Mutations at the interface of a nanobody with a DUF3052 domain-containing protein

The target is a DUF3052 domain-containing protein, or one domain of it: MLLVNAPQSLPLDGDACDDGRPEPYDVILLFCPDAAALREGFAAARERLARDGGLWVCWPKRSSGVATDLSENPVRDHGLAQGLVDNKVCAVDETWSGLRFVYRLRDR

The starting nanobody, numbered sequentially rather than by an antibody scheme, is: QVKLEESGGGLVQAGRSLRLSCAASEHLSNYFALGWFRQAPGKERESVAVIFNIGSLTSYADSVKGRFTISRDNAKKTLYLQMNSLKPEDTAVYYCAASGLSRRYGTSWGQGTQVTVSS

Modelled complex:
């Protein structure tokens, strides 16, 4: 698992998830506070993703109080335009939402 | 801050099983990561098992892989650790922990529950 642009508070991940494993990664979390971060980070994260893996784009929930120009639909639109397809949405934690992108079956 | 309360510890013979429970005062989905840690006398606290909110991904210490299973029940706000094939080396105080991705949610710890594995 790889975390990209993670928030300052990264509890428990040092012991459990970050082990410096070689690419490609099965799971990538890309933290995007705004659309600019999404545009800047998505392609590089996709290139590091295993063909059977999942890229989670994470953005601040409306309820978090964090100002953002992202929501589920803009995130979905970007990932589709970048050649991936979404298959799951969920909360990452109380502050962050995530949308999971995967390679289309024909691209695996 | 979430309040966490561990239960299910005790004295058990080597080779037997034990299930730890951790009751939380809040929804488990509020936290990026939930985990079990342990501390044996004279040793540093070590990670045992972690479950992430995303995809229910899990990670285990090498010493417990294949023997321990972390799981959660969101409806009951409870985190579990199933401990099978227990060894004397598993003897420790076991702690439940919950971590968010912001300062508001930092890492919260339970009080710990003693697990003692006799040979």
């Amino acid at each position: 698992m790889l975390l990209v642009n993670a928030p300052q508070s990264l509890p428990l991940d040092g012991d459990a998830c970050d082990d410096g494993r070689p690419e490609p990664y099965d799971v990538i979390l890309l933290f995007c506070p705004d659309a600019a971060a999404l545009r800047e980070g998505f392609a590089a994260a996709r290139e590091r993703l295993a063909r059977d893996g999942g890229l989670w784009v994470c953005w601040p929930k409306r309820s978090s109080g964090v100002a953002t120009d992202l929501s589920e639909n803009p995130v979905r639109d970007h990932g589709l335009a970048q050649g991936l397809v979404d298959n799951k949405v969920c909360a990452v934690d109380e502050t962050w939402s995530g949308l999971r992108f995967v390679y289309r079956l024909r691209d695996r | 801050q979430v309040k966490l309360e561990e239960s299910g510890g005790g004295l058990v013979q080597a080779g037997r099983s034990l299930r730890l429970s951790c009751a939380a005062s809040e929804h488990l989905s509020n936290y990026f990561a939930l985990g079990w840690f342990r501390q044996a006398p004279g040793k540093e606290r070590e990670s045992v098992a972690v479950i992430f909110n995303i995809g229910s991904l899990t990670s285990y210490a090498d010493s417990v892989k294949g023997r321990f299973t972390i799981s959660r029940d969101n409806a009951k706000k409870t985190l579990y650790l199933q401990m099978n094939s227990l060894k004397p080396e598993d003897t420790a105080v076991y702690y439940c922990a919950a971590s968010g991705l912001s300062r508001r949610y930092g890492t919260s710890w339970g009080q710990g529950t003693q697990v003692t594995v006799s040979s």

The structures described here are predictions, and every binding outcome is inferred from them without any measurement.

1. I54→G, in CDR2, greatly underperforms the starting design in silico, so the start remains the template, the best design so far. The binder's isoleucine rests against L29, W56 and V92, a hydrophobic patch on the target's strands. The variant cannot be placed with confidence, plausibly because glycine leaves that patch uncovered and loosens the loop.

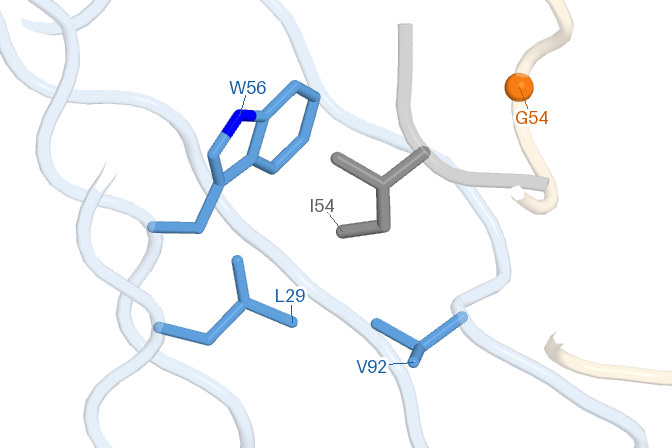
I54→G is laid onto the template's pose, with the old side chain gray, the new residue orange and target L29, W56 and V92 blue. These views use one predicted model apiece and draw its polar contacts as dashes; the text counts only contacts that most of the models share.

2. With N30→L/I54→F/L101→Y, the nanobody is far less likely to bind, by the model. In the template, N30 forms a backbone hydrogen bond with target E94, and L101 of CDR3 sits among target P7, L10, F31, D93 and W96. Aromatic rings at 54 and 101 may be too bulky, but no reliable pose emerges to test this.

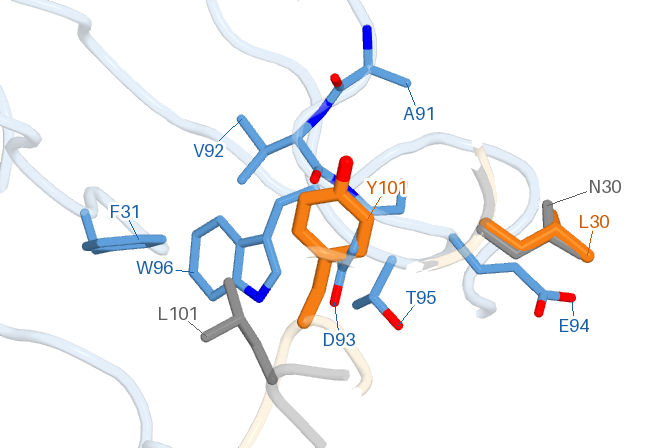
L101→Y and N30→L are overlaid on the template's pose near target F31, D93, E94 and W96.

3. L34→F/F52→W/G100→E/S102→Y underperforms in silico and is dropped. The binder's F52 lies against target M1, while L34, G100 and S102 only graze target L12, D93 and T95, respectively. Every mutation adds bulk, so crowding is possible, although the variant's placement is uncertain.

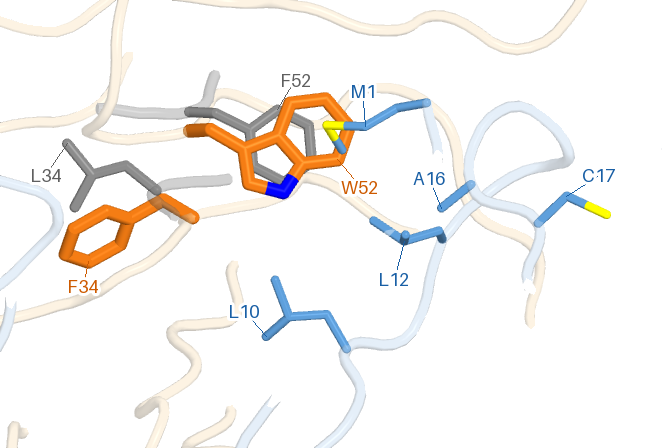
F52→W and L34→F are shown with target M1, L10, L12 and A16.

4. A33→I, in CDR1, outperforms the template in silico and is carried forward. Alanine reaches only target L12, whereas isoleucine meets both L10 and L12. Nearby, the binder's framework F37 moves from target L12 to P11, and its S99 leaves L12. The gain probably comes from the larger aliphatic side chain covering more of this loop's leucines.

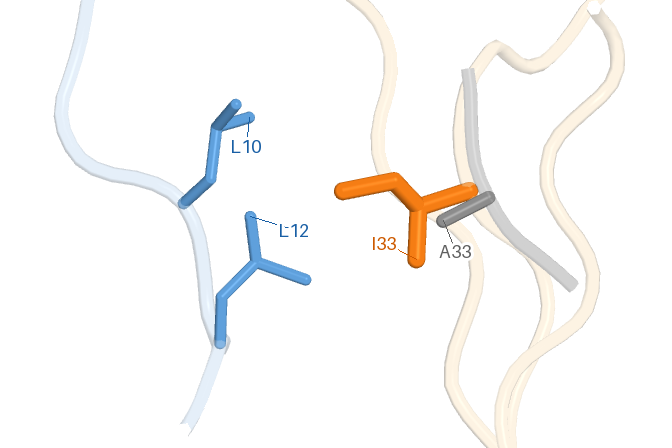
A33→I is shown beside target L10 and L12.

5. T107→S, in CDR3, makes binding far less likely by the model, and the template stands. Threonine only brushes target P11, and the serine variant has no dependable pose. So faint a contact does not explain the large cost of removing a methyl group.

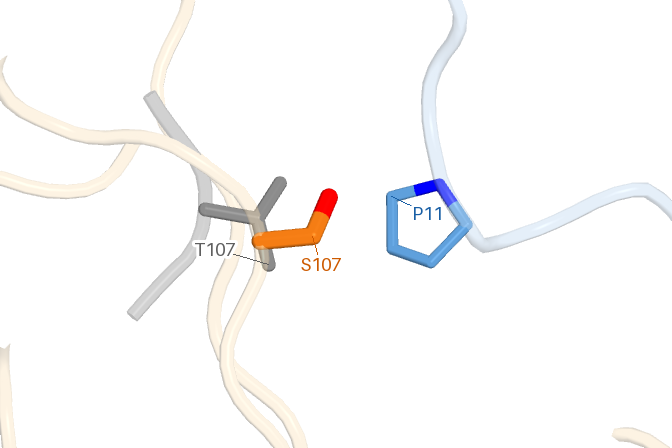
T107→S appears next to target P11.

6. F32→W/S99→A/L101→I underperforms by a wide margin in silico. In the template, F32 of CDR1 contacts target L10, L29 and V92, S99 meets target P11, and L101 occupies the site around target F31 and W96. The variant has no trustworthy pose, and the loss cannot be assigned to any one mutation.

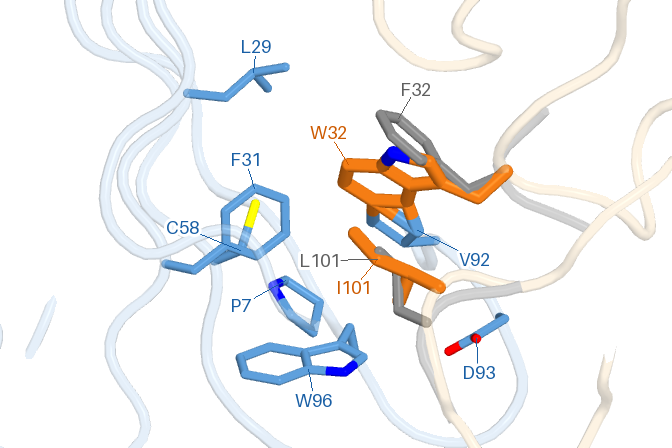
L101→I and F32→W are drawn with target P7, L29, F31, V92 and W96.

7. The model rates Y31→I/I54→V/G100→Y/G106→K less likely to bind than the template. The binder's Y31 and G106 make little or no contact, but its G100 hydrogen-bonds through the backbone to target Q8. Tyrosine may disfavor the conformation glycine allows, and valine may cover less of the target's W56 patch. Without a secure pose, both ideas remain conjecture.

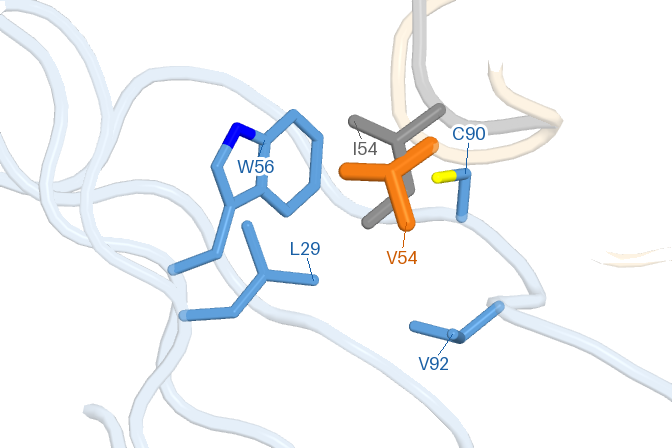
I54→V is shown among target L29, W56, C90 and V92.

8. G100→Q/L101→M/Y105→A/T107→Y, all in CDR3, strongly underperforms in silico and is discarded. The binder's Y105 and T107 only skim target E94 and P11, whereas G100 and L101 supply backbone hydrogen bonds. No clear pose results, perhaps because so many substitutions reshape the loop that presents those bonds.

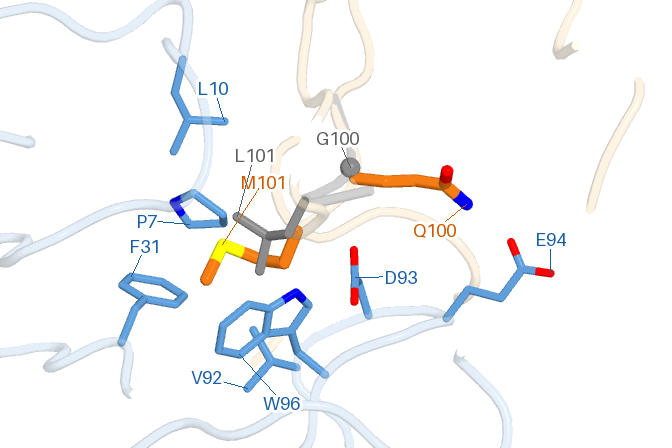
L101→M and G100→Q are laid onto the template's pose near target P7, F31, D93 and W96.

9. F32→W/G55→E/S99→A is far more likely to bind, by the model, and becomes the template. The pose shifts: W32 exchanges target L10 and L29 for L3, F31 and D93 while keeping V92. In CDR2, where glycine had no stable contact, E55 lies against target W56 and hydrogen-bonds to it. The binder's A99 and F37 now meet target L10, and its G100 loses the bond to target Q8. Since trial 6 shares W32 and A99, E55 may be what lets them settle, though it is never tested alone.

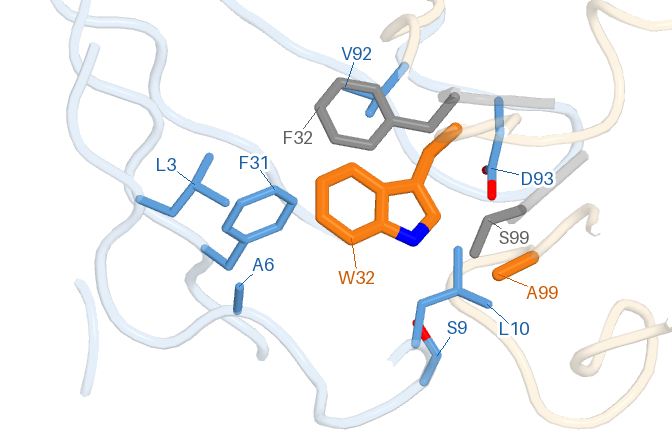
F32→W and S99→A are shown with target L3, L10, F31, V92 and D93.

10. S29→I/W32→Y/Y105→W performs about as well as the template in silico and is not adopted. Y32 keeps target F31, V92 and D93, gives up L3, and hydrogen-bonds to S9 and the Q8 backbone. The backbone bond with target E94 passes from binder N30 to I29, while W105 bonds to E94 but leaves target T95. The binder's T107 and W109 lose target L10, so gains and losses seem to cancel.

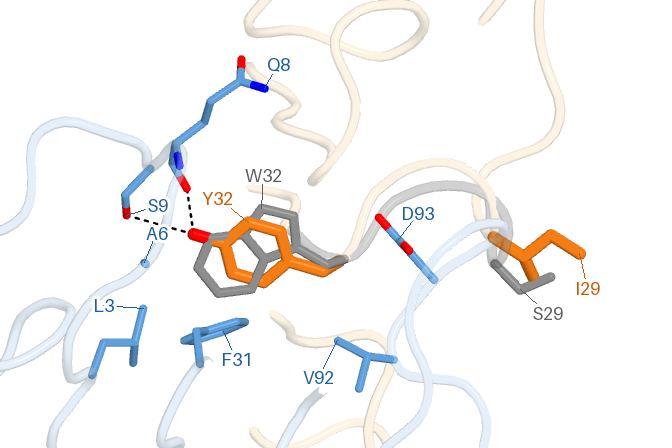
W32→Y and S29→I appear with target Q8, S9, F31, V92 and D93.

11. W32→H/N53→I/I54→W/S102→Y leaves the nanobody much less likely to bind, by the model. In the template, N53 hydrogen-bonds to the backbone of target V92, and S102 rests on target T95. An isoleucine side chain cannot make that bond, histidine offers less surface than tryptophan, and the rings at 54 and 102 may crowd the target. The pose is too uncertain to distinguish these effects.

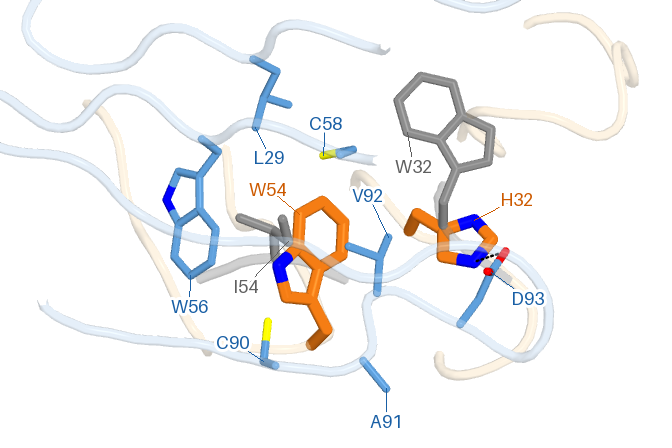
W32→H and I54→W are drawn near target L29, W56, V92 and D93.

12. L101→I alone is about as likely to bind as the template, by the model, so leucine stays. Isoleucine preserves the contacts with target P7, F31, V92, D93 and W96, including the backbone bond to D93. This site appears to accept either isomer, so the mutation need not be the cause of the loss in trial 6, although the background differs.

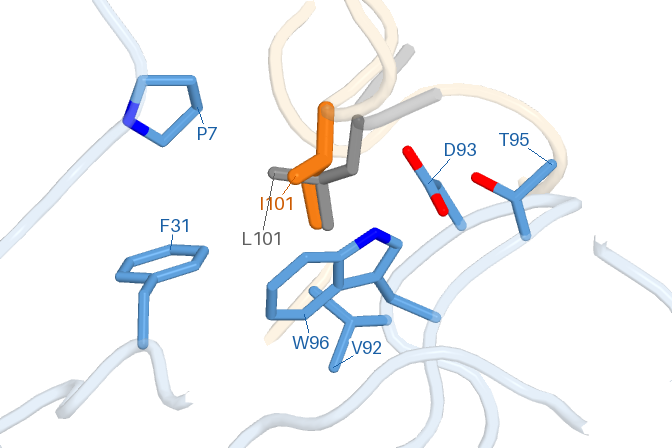
L101→I is shown among target P7, F31, V92, D93 and W96.

13. R104→Q, in CDR3, roughly matches the template in silico and is not kept. Arginine makes only glancing contact with target S63, S64 and T95, and glutamine makes none that persists. The positive charge at this peripheral position seems to contribute little.

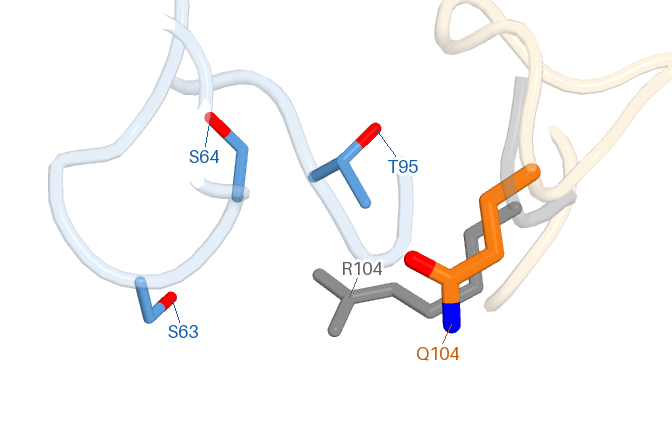
R104→Q appears with target S63, S64 and T95.

14. In silico, N53→S/I54→V/A99→P falls far below the template. Serine and valine shorten side chains that reach target V92 and W56, while proline constrains the CDR3 backbone where alanine meets target L10. Any of these could matter, but the model offers no firm pose to examine.

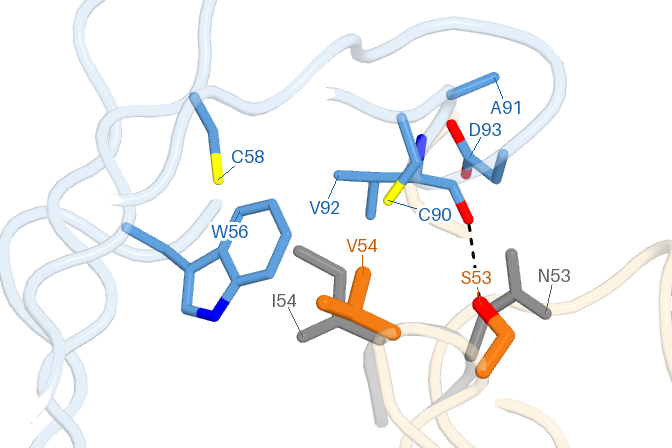
I54→V and N53→S are shown by target W56, C90, A91 and V92.

15. Y31→R/N53→I/E55→P/R104→H is far less likely to bind, by the model. Binder positions 31 and 104 remain marginal, but I53 loses the hydrogen bond to the target's V92 backbone. P55 touches target M1, V27, L29 and W56 yet no longer bonds to W56, and the binder's W32 slips off target D93. Added nonpolar contact apparently fails to compensate for the lost polar interactions.

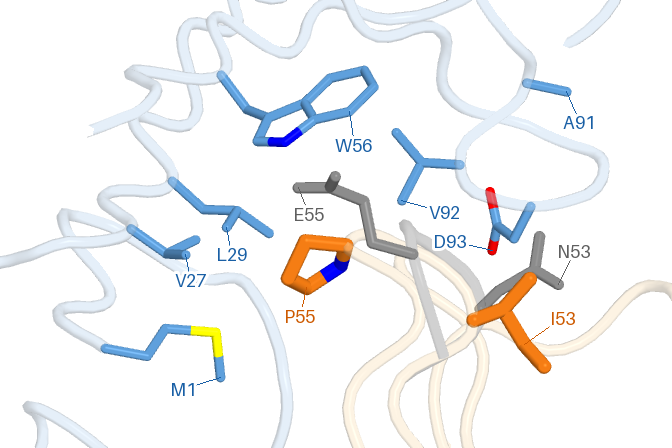
E55→P and N53→I are drawn with target M1, V27, L29, W56 and V92.

16. N30→R/S59→M/L101→I/T107→S outperforms the template in silico and replaces it. R30 retains the backbone bond with target E94 and adds a salt bridge to it. M59, in CDR2, trades a hydrogen bond to the target's A16 backbone for nonpolar contact spanning M1 and A16. I101 keeps most of leucine's contacts, while S107 loses a bond to the backbone of target S9. R30 and M59 are plausible sources of the gain, though neither is isolated. S107, so costly in trial 5, is tolerated in this setting.

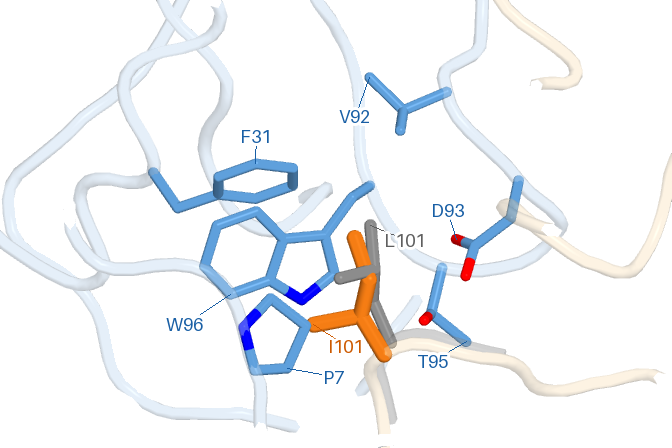
L101→I is shown with target P7, F31, D93, T95 and W96.

17. I33→P underperforms severely in silico, and isoleucine is retained. The binder's I33 spans target L10 and L12, whereas the proline variant cannot be reliably positioned. Proline has less reach and no backbone NH, so it may both uncover the leucines and distort the end of CDR1.

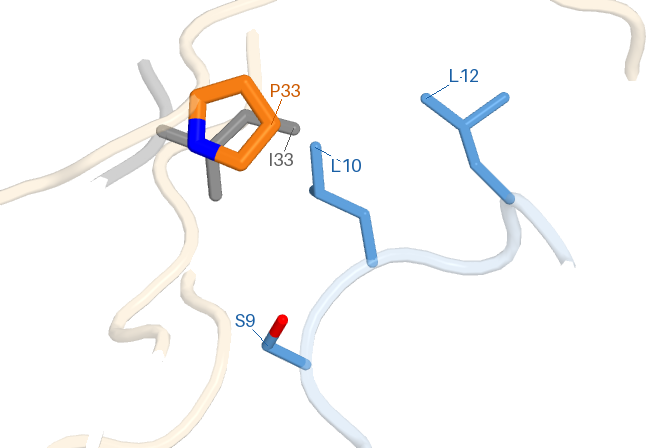
I33→P appears beside target S9, L10 and L12.

18. By the model, E55→D/G100→N/S102→H is much less likely to bind. The template's E55 makes a salt bridge with target K88 as well as its bond to W56, and its G100 backbone bonds to target S9. Aspartate keeps the charge but may be too short, while asparagine and histidine may disturb CDR3 near target S9 and T95. No convincing pose is available to settle the cause.

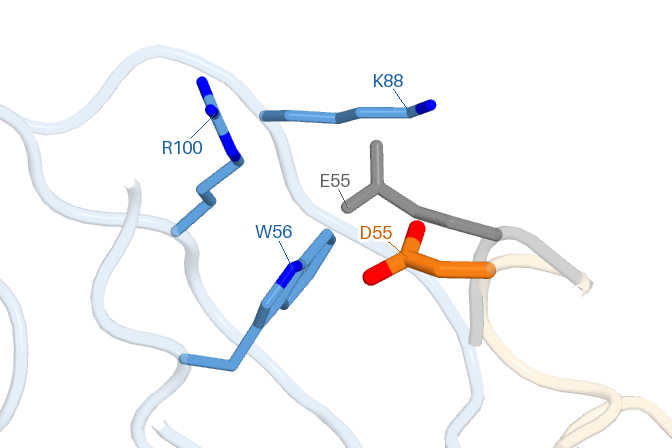
E55→D is overlaid on the template's pose with target W56, K88 and R100.

19. W32→F/E55→G/I101→L/S107→T, which restores the starting residues at these positions, greatly underperforms the template in silico. F32 returns to target L10 and L29 and loses the hydrogen bond to S9, while G55 gives up target W56 and K88. L101 keeps isoleucine's contacts, and T107 meets target P11. Read with trials 9 and 12, this suggests that positions 32 and 55 matter most here, without separating them.

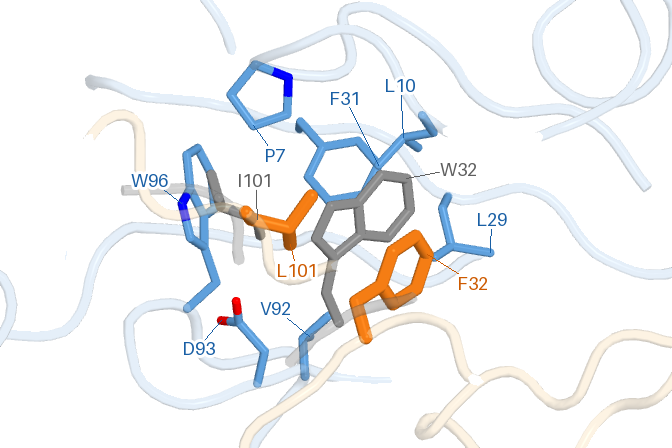
I101→L and W32→F are shown with target P7, L10, L29, F31 and W96.

The best design overall comes from trial 16 and carries N30→R/F32→W/A33→I/G55→E/S59→M/S99→A/L101→I/T107→S. By the model, it is far more likely to bind than the start, and its interface is predicted with confidence.

Its sequence is: QVKLEESGGGLVQAGRSLRLSCAASEHLSRYWILGWFRQAPGKERESVAVIFNIESLTMYADSVKGRFTISRDNAKKTLYLQMNSLKPEDTAVYYCAAAGISRRYGSSWGQGTQVTVSS

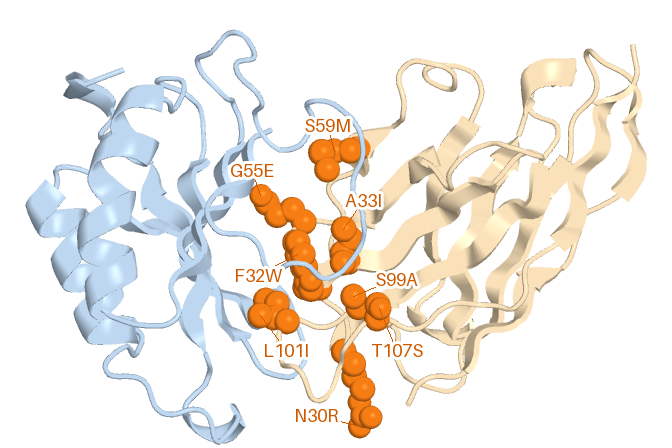
The whole final complex shows the target in pale blue, the binder in pale orange and the side chains that differ from the start as orange spheres.

The predictions favor a binder that covers the target's hydrophobic strands and neighboring loops, supported by well-placed polar bonds. In CDR1, this means a large aromatic able to hydrogen-bond, tryptophan or possibly tyrosine, at 32 against target F31, V92 and D93. Isoleucine at 33, over target L10 and L12, is the only gain traced to a single mutation. Arginine at 30 complements target E94.

In CDR2, the favored arrangement has N53 bonding to the target backbone at A91 and V92, I54 covering target L29, W56 and V92, and E55 reaching target W56 and K88. The binder's nonpolar F52, L57 and M59 gather around target M1. In CDR3, it has small residues at 99 and 100 beside target S9, and leucine or isoleucine at 101 against target P7, F31 and W96. Framework F37 and W109 cover target L10 and P11.

The predictions argue most directly against glycine at 54 and proline at 33. Variants that replace N53, E55 or G100, or put rings at 54 or 102, also consistently underperform, although always alongside other mutations. Even a conservative change at a lightly contacting position such as 107 can depend on the rest of the design, and is best judged anew on each template.